Researcher: How does a nanobody grip a site where exposed aromatic rings and a proline lie among charged side chains? That is the problem posed by this PqiC family protein from Pseudomonas.

The target: MKKLTILFLVFTLSACSSPDIHYYTLQGLYIPHDKVTMPAPGFRLEVLKVSVPVQVDSPELVVRRNDTGLDILENDRWSAPLADEYQAAMTDRLERRLGTHNSSHLTNTEKLPVISVKIKVRRFESLPGQYDFVDAVWSLTERRGGGREARTLSCSSEFSKPAAADLNSVVMAHQKVLDELAEVIARTLSSWIVNNGGENCQS

The starting nanobody: EVKLVESGGGLVQPGGSLRLSCAASGSISDFRLMGWYRQTPGKQRDLVADIYSSGFINYGDSVKGRFTISRDNTKNTVYLQMNSLKPEDTAVYYCYGFSRGYKFYWGQGTQVTVSS

Backbone model:
Amino acid sequence: MKKLTILFLVFTLSACSSPDIHYYTLQGLYIPHDKVTMPAPGFRLEVLKVSVPVQVDSPELVVRRNDTGLDILENDRWSAPLADEYQAAMTDRLERRLGTHNSSHLTNTEKLPVISVKIKVRRFESLPGQYDFVDAVWSLTERRGGGREARTLSCSSEFSKPAAADLNSVVMAHQKVLDELAEVIARTLSSWIVNNGGENCQS
Amino acid sequence: EVKLVESGGGLVQPGGSLRLSCAASGSISDFRLMGWYRQTPGKQRDLVADIYSSGFINYGDSVKGRFTISRDNTKNTVYLQMNSLKPEDTAVYYCYGFSRGYKFYWGQGTQVTVSS
């Protein structure tokens, strides 16, 4: 009787609780637009589906343990799959820098040239307590109406930031890397539009 | 083995200027990124400015327009020209570099004090 009761209490005390899952985003905090007078640009922006390396293509955060090891963090997740997080975060950053969010009220924007941004992330690395690192290739494609040939400019970028050991700092460092990538893409796009296709990748 | 050595810190009046330098020594001859973070007591380090070997430059919002970063790749040296200094700029300024071997290096820090 007492032995069975003790065994029953041990089993009931071993009942699992749900783990706390923490969600992270590459979107930064909202920054009010200081460019409310910025004129609508003469193009429409389209950020295509972003590809990420297969090793980090996971809802869970993937961090480097050392030169050879990766940890998939069971209880720490992106708010959406990483590729979708990257695409959404880059779209917001580029629209703000280029002023394309100001053209949503223009019904005749469908006649404007479309600039498509394609991003392939070749490396997406997080080493808590040391660094974040991103290596990306990206391209701009302008599709002009009237049967004209599309033009394309291809570039590559590497960005890195120091990261403290906590995951919040790791994600914040990746947000800064995205800010830098968006800045170089926006500078390149702005220069490329003006110079009629002979332009180099900005730095 | 690799050491980053800061110089140029000190005491300056509000509105004054300082120029920080950071030289890398040791066996590493190339950095992908060099720059400066600063730390006020009780706070985490904040980005001041950094510069990639490609020439891409990033500034912290509070220093944009007042500070200018530059580097000499042949000397593995980064410079920070600090103009229009404010009491809020008082901090320890840490040089850092990211090597081609994917390692971050930090200097020992140099104190900048802006006070009347």

Modeller: All structures and binding outcomes here are computed, not measured. Numbering runs sequentially along each chain, without an antibody scheme. The target's strands present Tyr131, Phe133 and the stretch from Glu158 to Pro162, while its helical surface carries Glu180, Glu183, Val184 and Arg187. The binder has to cover nonpolar surface while accommodating the charges.

Researcher: What does p.Phe56Leu do in the binder's CDR2?

Modeller: It is expected to hurt. Phe56 rests against the target's Phe159, Glu180, Glu183, Val184 and Ser203. Leucine loses both glutamates, probably because it spans less surface than the ring.

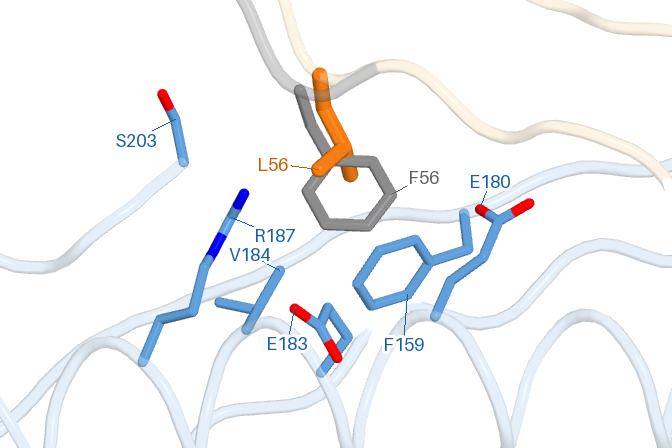
Binder p.Phe56Leu, with the old side chain gray, the new one orange and target residues, including Phe159 and Val184, blue. Each close-up shows one of several predicted models, with close polar atoms joined by dashes; some don't hold up in repeat predictions, and the text doesn't count them.

Researcher: And p.Tyr52Arg, in the same loop?

Modeller: That ranks far lower. Tyr52 lies against the target's Phe159 and Glu180, and hydrogen-bonds to Lys161, Glu180 and the Ser160 backbone. The mutant cannot be placed reliably, suggesting that a flexible positive side chain cannot replace this ring and hydroxyl.

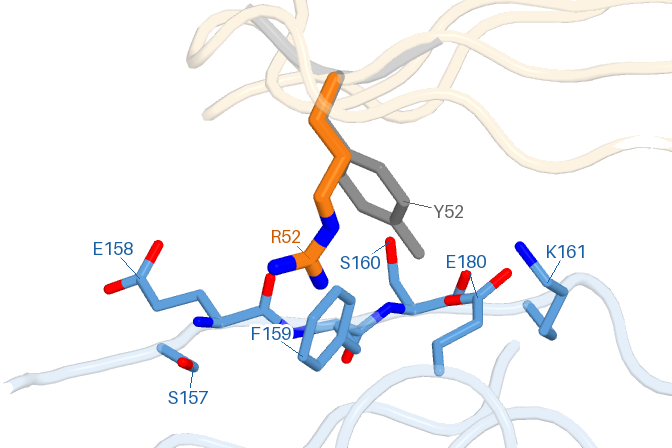
Binder p.Tyr52Arg, overlaid on the earlier pose, with target Phe159, Ser160, Lys161 and Glu180.

Researcher: What about p.Gly55Val, also in CDR2?

Modeller: A large predicted loss. Gly55 only grazes the target's Ser203, and the mutant has no dependable binding geometry. Contacts don't explain this, though the loop may need glycine's backbone freedom.

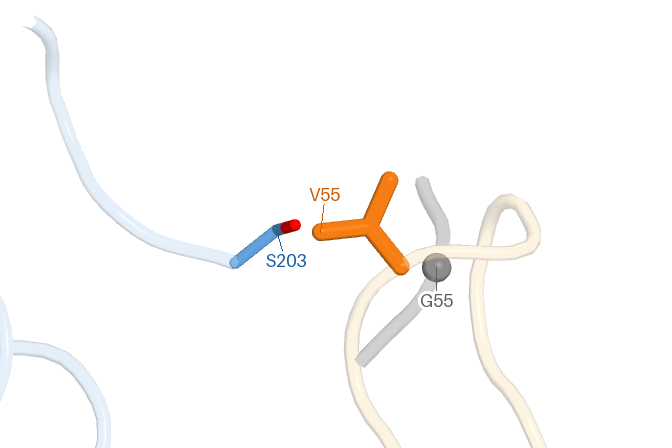
Binder p.Gly55Val, overlaid on the earlier pose, with target Ser203.

Researcher: How does p.Ser54Thr + p.Phe56Lys fare, on either side of that glycine?

Modeller: It comes out far behind, with its placement uncertain. Ser54's backbone originally hydrogen-bonds to the target's Ser203. Losing the Phe56 ring plausibly matters despite the target's acidic groups nearby, but either substitution could be responsible.

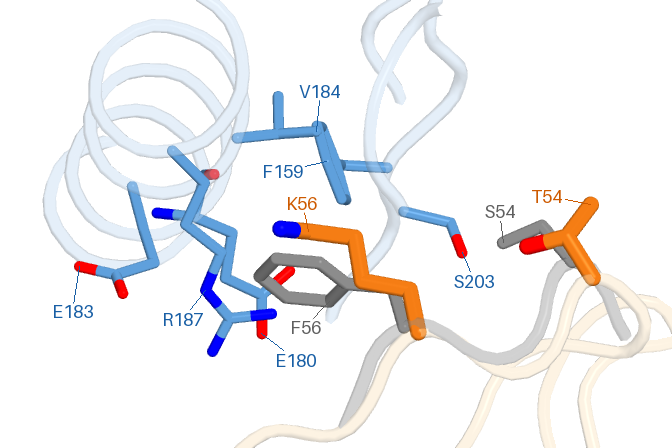
Binder p.Ser54Thr + p.Phe56Lys, overlaid on the earlier pose, with target Phe159, Glu183 and Ser203.

Researcher: In CDR3, what about p.Tyr102Phe?

Modeller: It is predicted to bind better and becomes the best design so far. Removing the hydroxyl costs a hydrogen bond to the target's Arg123, but the ring stays against Arg123 and Phe133 and now also meets Tyr131. This patch seems to reward nonpolar contact more than that bond.

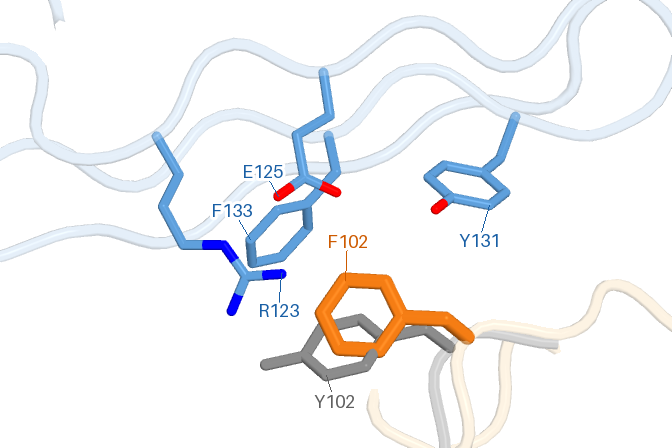
Binder p.Tyr102Phe with target Arg123, Tyr131 and Phe133.

Researcher: With Phe102 kept, what does p.Asp50Tyr + p.Tyr52Thr do in CDR2?

Modeller: It ranks far lower, and no trustworthy complex emerges. The pair removes both Asp50's salt bridge to the target's Lys161 and the Tyr52 ring and its hydrogen bonds. Their costs cannot be separated.

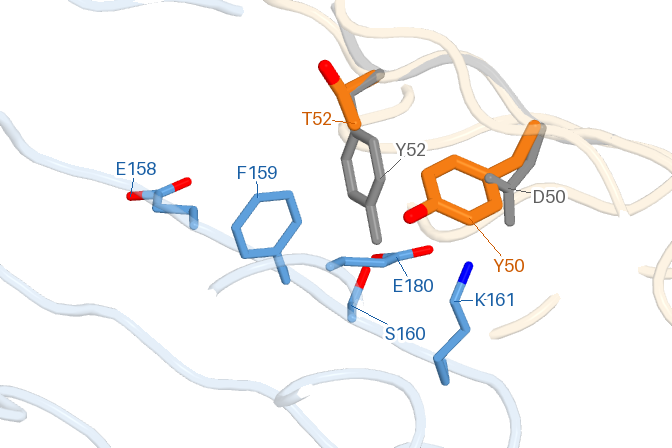
Binder p.Asp50Tyr + p.Tyr52Thr, overlaid on the earlier pose, with target Phe159, Lys161 and Glu180.

Researcher: And p.Phe104Ile in CDR3?

Modeller: A predicted loss. Phe104 covers the target's Tyr131, Lys161 and Pro162, whereas isoleucine meets Gln130 and Tyr131. Binder Phe102 also leaves target Arg123. A new hydrogen bond from binder Gln44 to target Ser169 apparently fails to compensate.

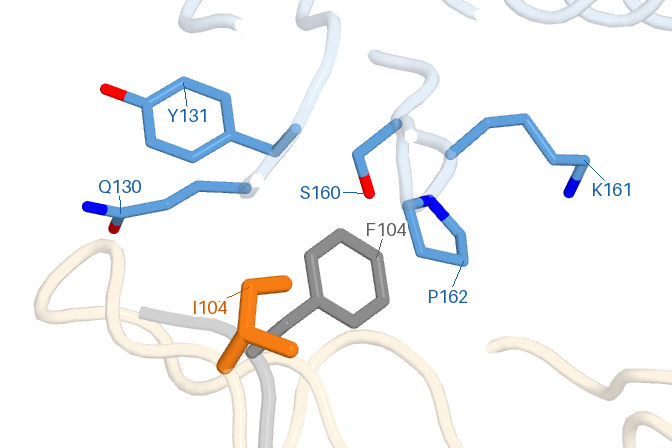
Binder p.Phe104Ile with target Gln130, Tyr131, Lys161 and Pro162.

Researcher: What happens with p.Gly55Tyr + p.Ile57Val in CDR2?

Modeller: The mutant is predicted to bind much worse. The original residues only brush the target's Ser203 and Arg187, respectively, and neither replacement holds a consistent contact. Loop shape may again depend on glycine, though the valine could contribute.

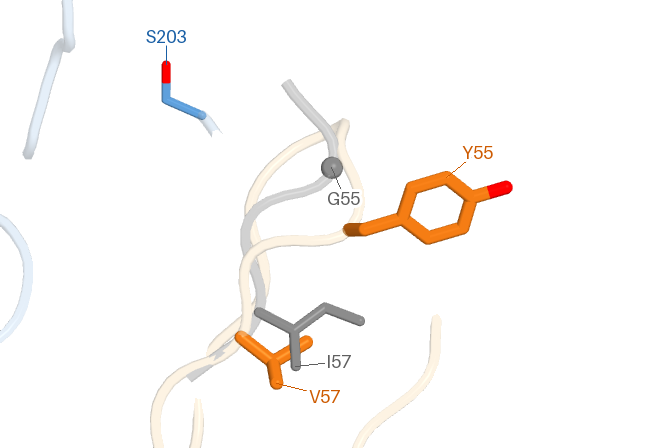
Binder p.Gly55Tyr + p.Ile57Val with target Ser203.

Researcher: How about p.Phe98Trp in CDR3?

Modeller: That is expected to hurt badly. Phe98 sits against the target's Tyr131 and Ser160. With tryptophan the docking becomes uncertain, perhaps because the larger ring lacks room.

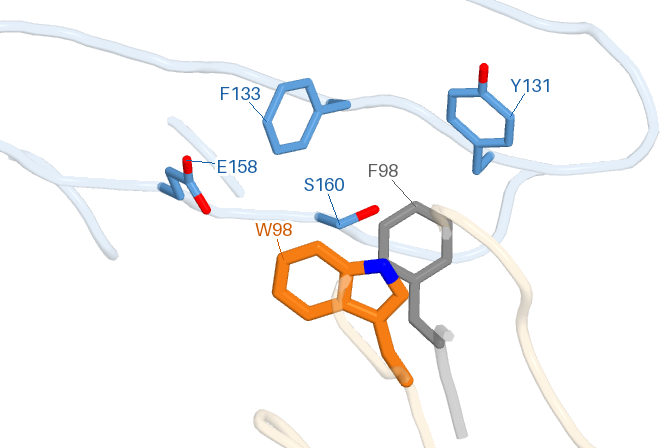
Binder p.Phe98Trp with target Tyr131, Phe133 and Ser160.

Researcher: And p.Phe98Thr + p.Phe102Ile?

Modeller: It falls far behind in the prediction, without a reliable pose. Both original rings touch the target's Tyr131, and Phe102 also meets Arg123 and Phe133. Shorter, branched side chains may cover this patch poorly, but neither substitution is isolated.

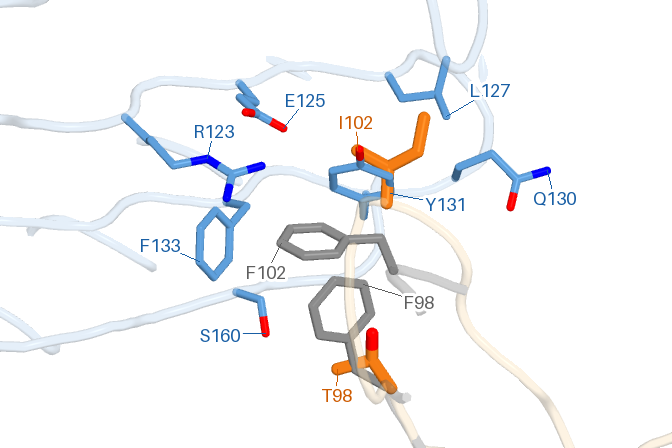
Binder p.Phe98Thr + p.Phe102Ile, overlaid on the earlier pose, with target Arg123, Tyr131 and Phe133.

Researcher: What about p.Arg32Ile + p.Phe98Ser, spanning CDR1 and CDR3?

Modeller: The predicted loss is large. Position 32 trades a salt bridge with target Glu158 for contact with Phe133. Ser98 hydrogen-bonds to target Ser160 but leaves Tyr131. Binder Arg100 now pairs with Glu158 and binder Phe56 reaches target Arg187, yet these additions seemingly cannot replace what is lost.

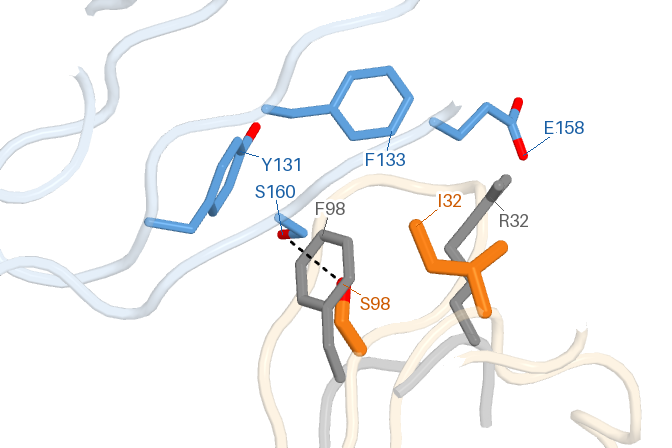
Binder p.Arg32Ile + p.Phe98Ser with target Tyr131, Phe133, Glu158 and Ser160.

Researcher: What does p.Phe102Met do?

Modeller: It ranks about level, so Phe102 stays. Methionine keeps the target's Tyr131 and Phe133 while losing Arg123, suggesting that covering those rings matters more than being aromatic.

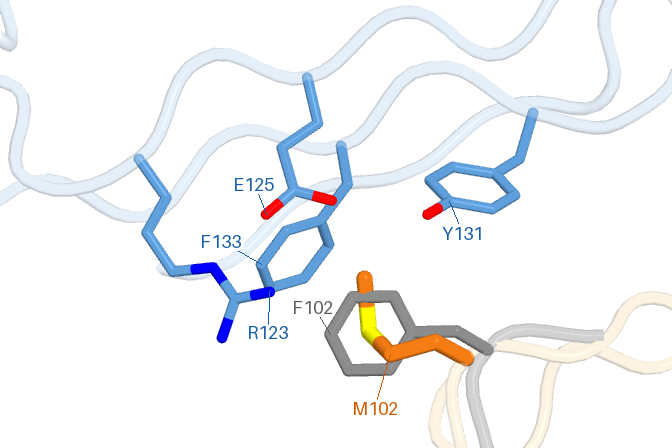
Binder p.Phe102Met with target Arg123, Tyr131 and Phe133.

Researcher: And p.Phe104Glu?

Modeller: It ranks far lower, with no convincing placement. A carboxylate is probably costly to bury where the ring meets the target's Tyr131 and Pro162, even with Lys161 nearby.

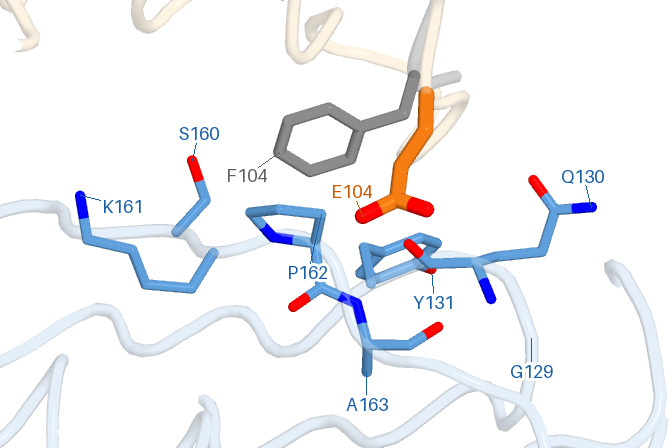
Binder p.Phe104Glu, overlaid on the earlier pose, with target Tyr131, Lys161 and Pro162.

Researcher: How does p.Phe102Arg + p.Phe104Glu fare?

Modeller: Predicted binding is much worse, and the complex is unresolved. Both rings beside the target's Tyr131 become charged side chains. Glu104 alone already causes a large predicted loss, so arginine's share is unknown.

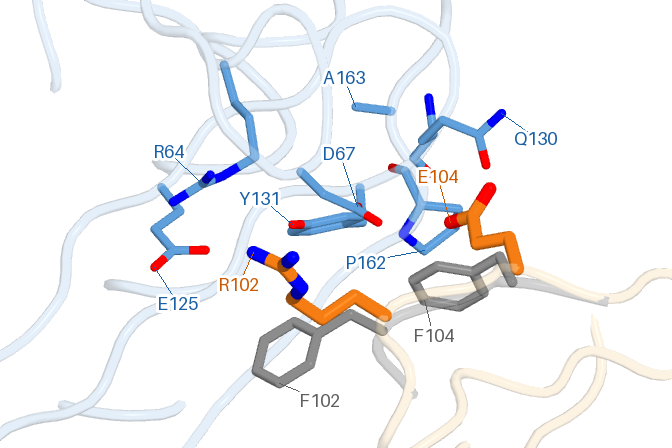
Binder p.Phe102Arg + p.Phe104Glu, overlaid on the earlier pose, with target Glu125, Tyr131 and Pro162.

Researcher: Back in CDR2, what about p.Asp50Ile + p.Phe56Tyr?

Modeller: It comes out far behind and cannot be positioned with confidence. Isoleucine removes a like charge near the target's Glu180, but also the salt bridge to Lys161, while tyrosine adds a hydroxyl to a closely surrounded ring. Either could be costly.

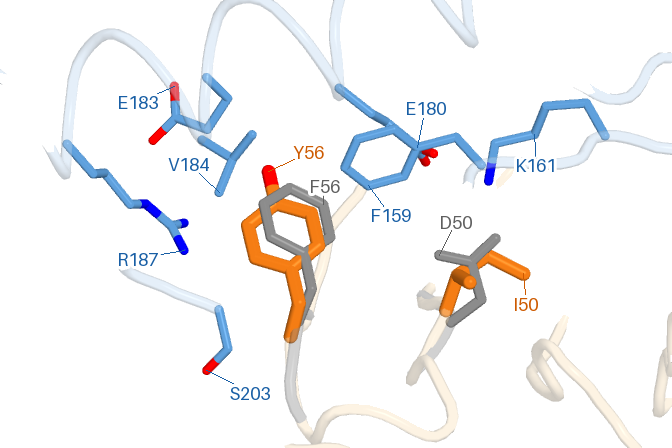
Binder p.Asp50Ile + p.Phe56Tyr, overlaid on the earlier pose, with target Phe159, Lys161 and Glu180.

Researcher: And p.Phe104Thr in CDR3?

Modeller: A predicted gain, so Thr104 joins Phe102 in the best design so far. Threonine keeps the target's Tyr131, gains Gln130 and leaves Lys161 and Pro162. Isoleucine has those same partners yet ranks lower than phenylalanine, so these contacts don't explain it. Perhaps a small, uncharged polar group suits the spot.

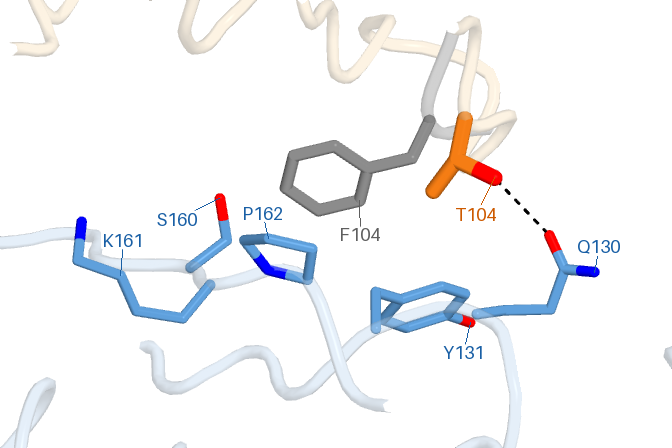
Binder p.Phe104Thr with target Gln130, Tyr131, Lys161 and Pro162.

Researcher: What does p.Leu33Glu + p.Phe98Met do, in CDR1 and CDR3?

Modeller: It ranks higher, and both substitutions are kept. Leu33 scarcely reaches the target's Ser160 and Lys161, whereas Glu33 presses against Ser160 and hydrogen-bonds to it. Met98 keeps target Tyr131 and Ser160, exchanging Phe133 for Lys161 and Pro162, perhaps because a flexible chain can follow the strand.

Elsewhere, binder Leu47 meets target Lys176, and binder Ile57 makes a backbone hydrogen bond to target Arg187. Binder Asn58 loses its hydrogen bond to target Glu180, and Thr104 leaves target Gln130 and Tyr131. Neither substitution can take the credit alone.

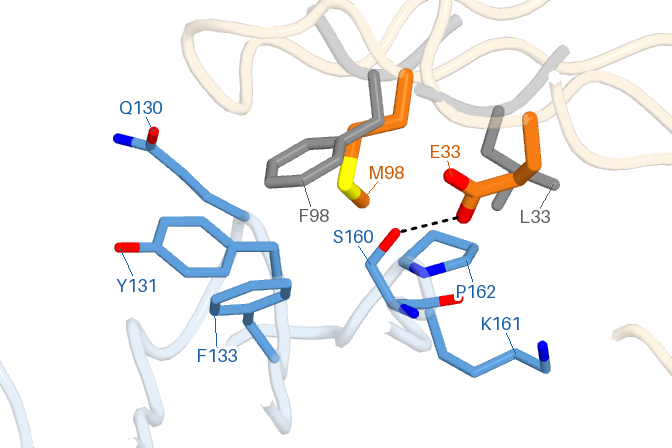
Binder p.Leu33Glu + p.Phe98Met with target Tyr131, Ser160, Lys161 and Pro162.

Researcher: Which design is best overall?

Modeller: The one carrying p.Leu33Glu + p.Phe98Met + p.Tyr102Phe + p.Phe104Thr. It ranks far above the start and its interface is predicted with confidence, though real binding is unknown.

Its sequence: EVKLVESGGGLVQPGGSLRLSCAASGSISDFREMGWYRQTPGKQRDLVADIYSSGFINYGDSVKGRFTISRDNTKNTVYLQMNSLKPEDTAVYYCYGMSRGFKTYWGQGTQVTVSS

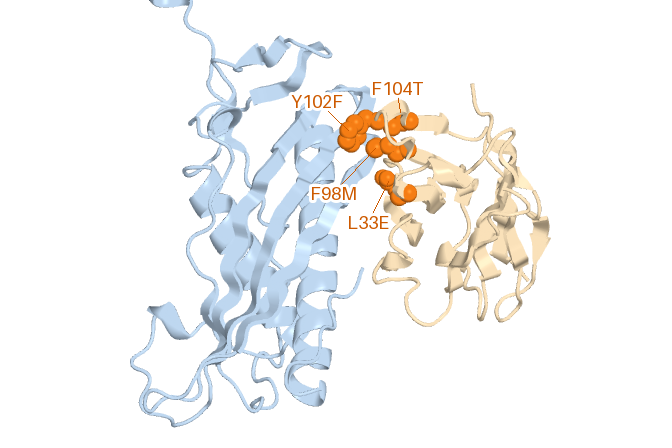
The whole final complex, with the target pale blue, the binder pale orange and side chains that differ from the start as orange spheres.

Researcher: So what does this target want from a binder?

Modeller: The predictions favor keeping CDR2's aromatic Tyr52 and Phe56 against the target's Phe159 and Glu180, with glycine at 55. The favored designs also retain salt bridges from binder Asp50 to target Lys161 and from binder Arg32 to target Glu158, while framework Tyr37 and Trp106 cover target Pro162.

In CDR3, they favor nonpolar phenylalanine or methionine at 102 over the target's Tyr131 and Phe133, and small, polar threonine at 104. Flexible Met98 and hydrogen-bonding Glu33 are favored as a pair near target Ser160. The predictions argue against arginine at 52, replacing Gly55, shrinking Phe56, tryptophan at 98, and isoleucine or glutamate at 104.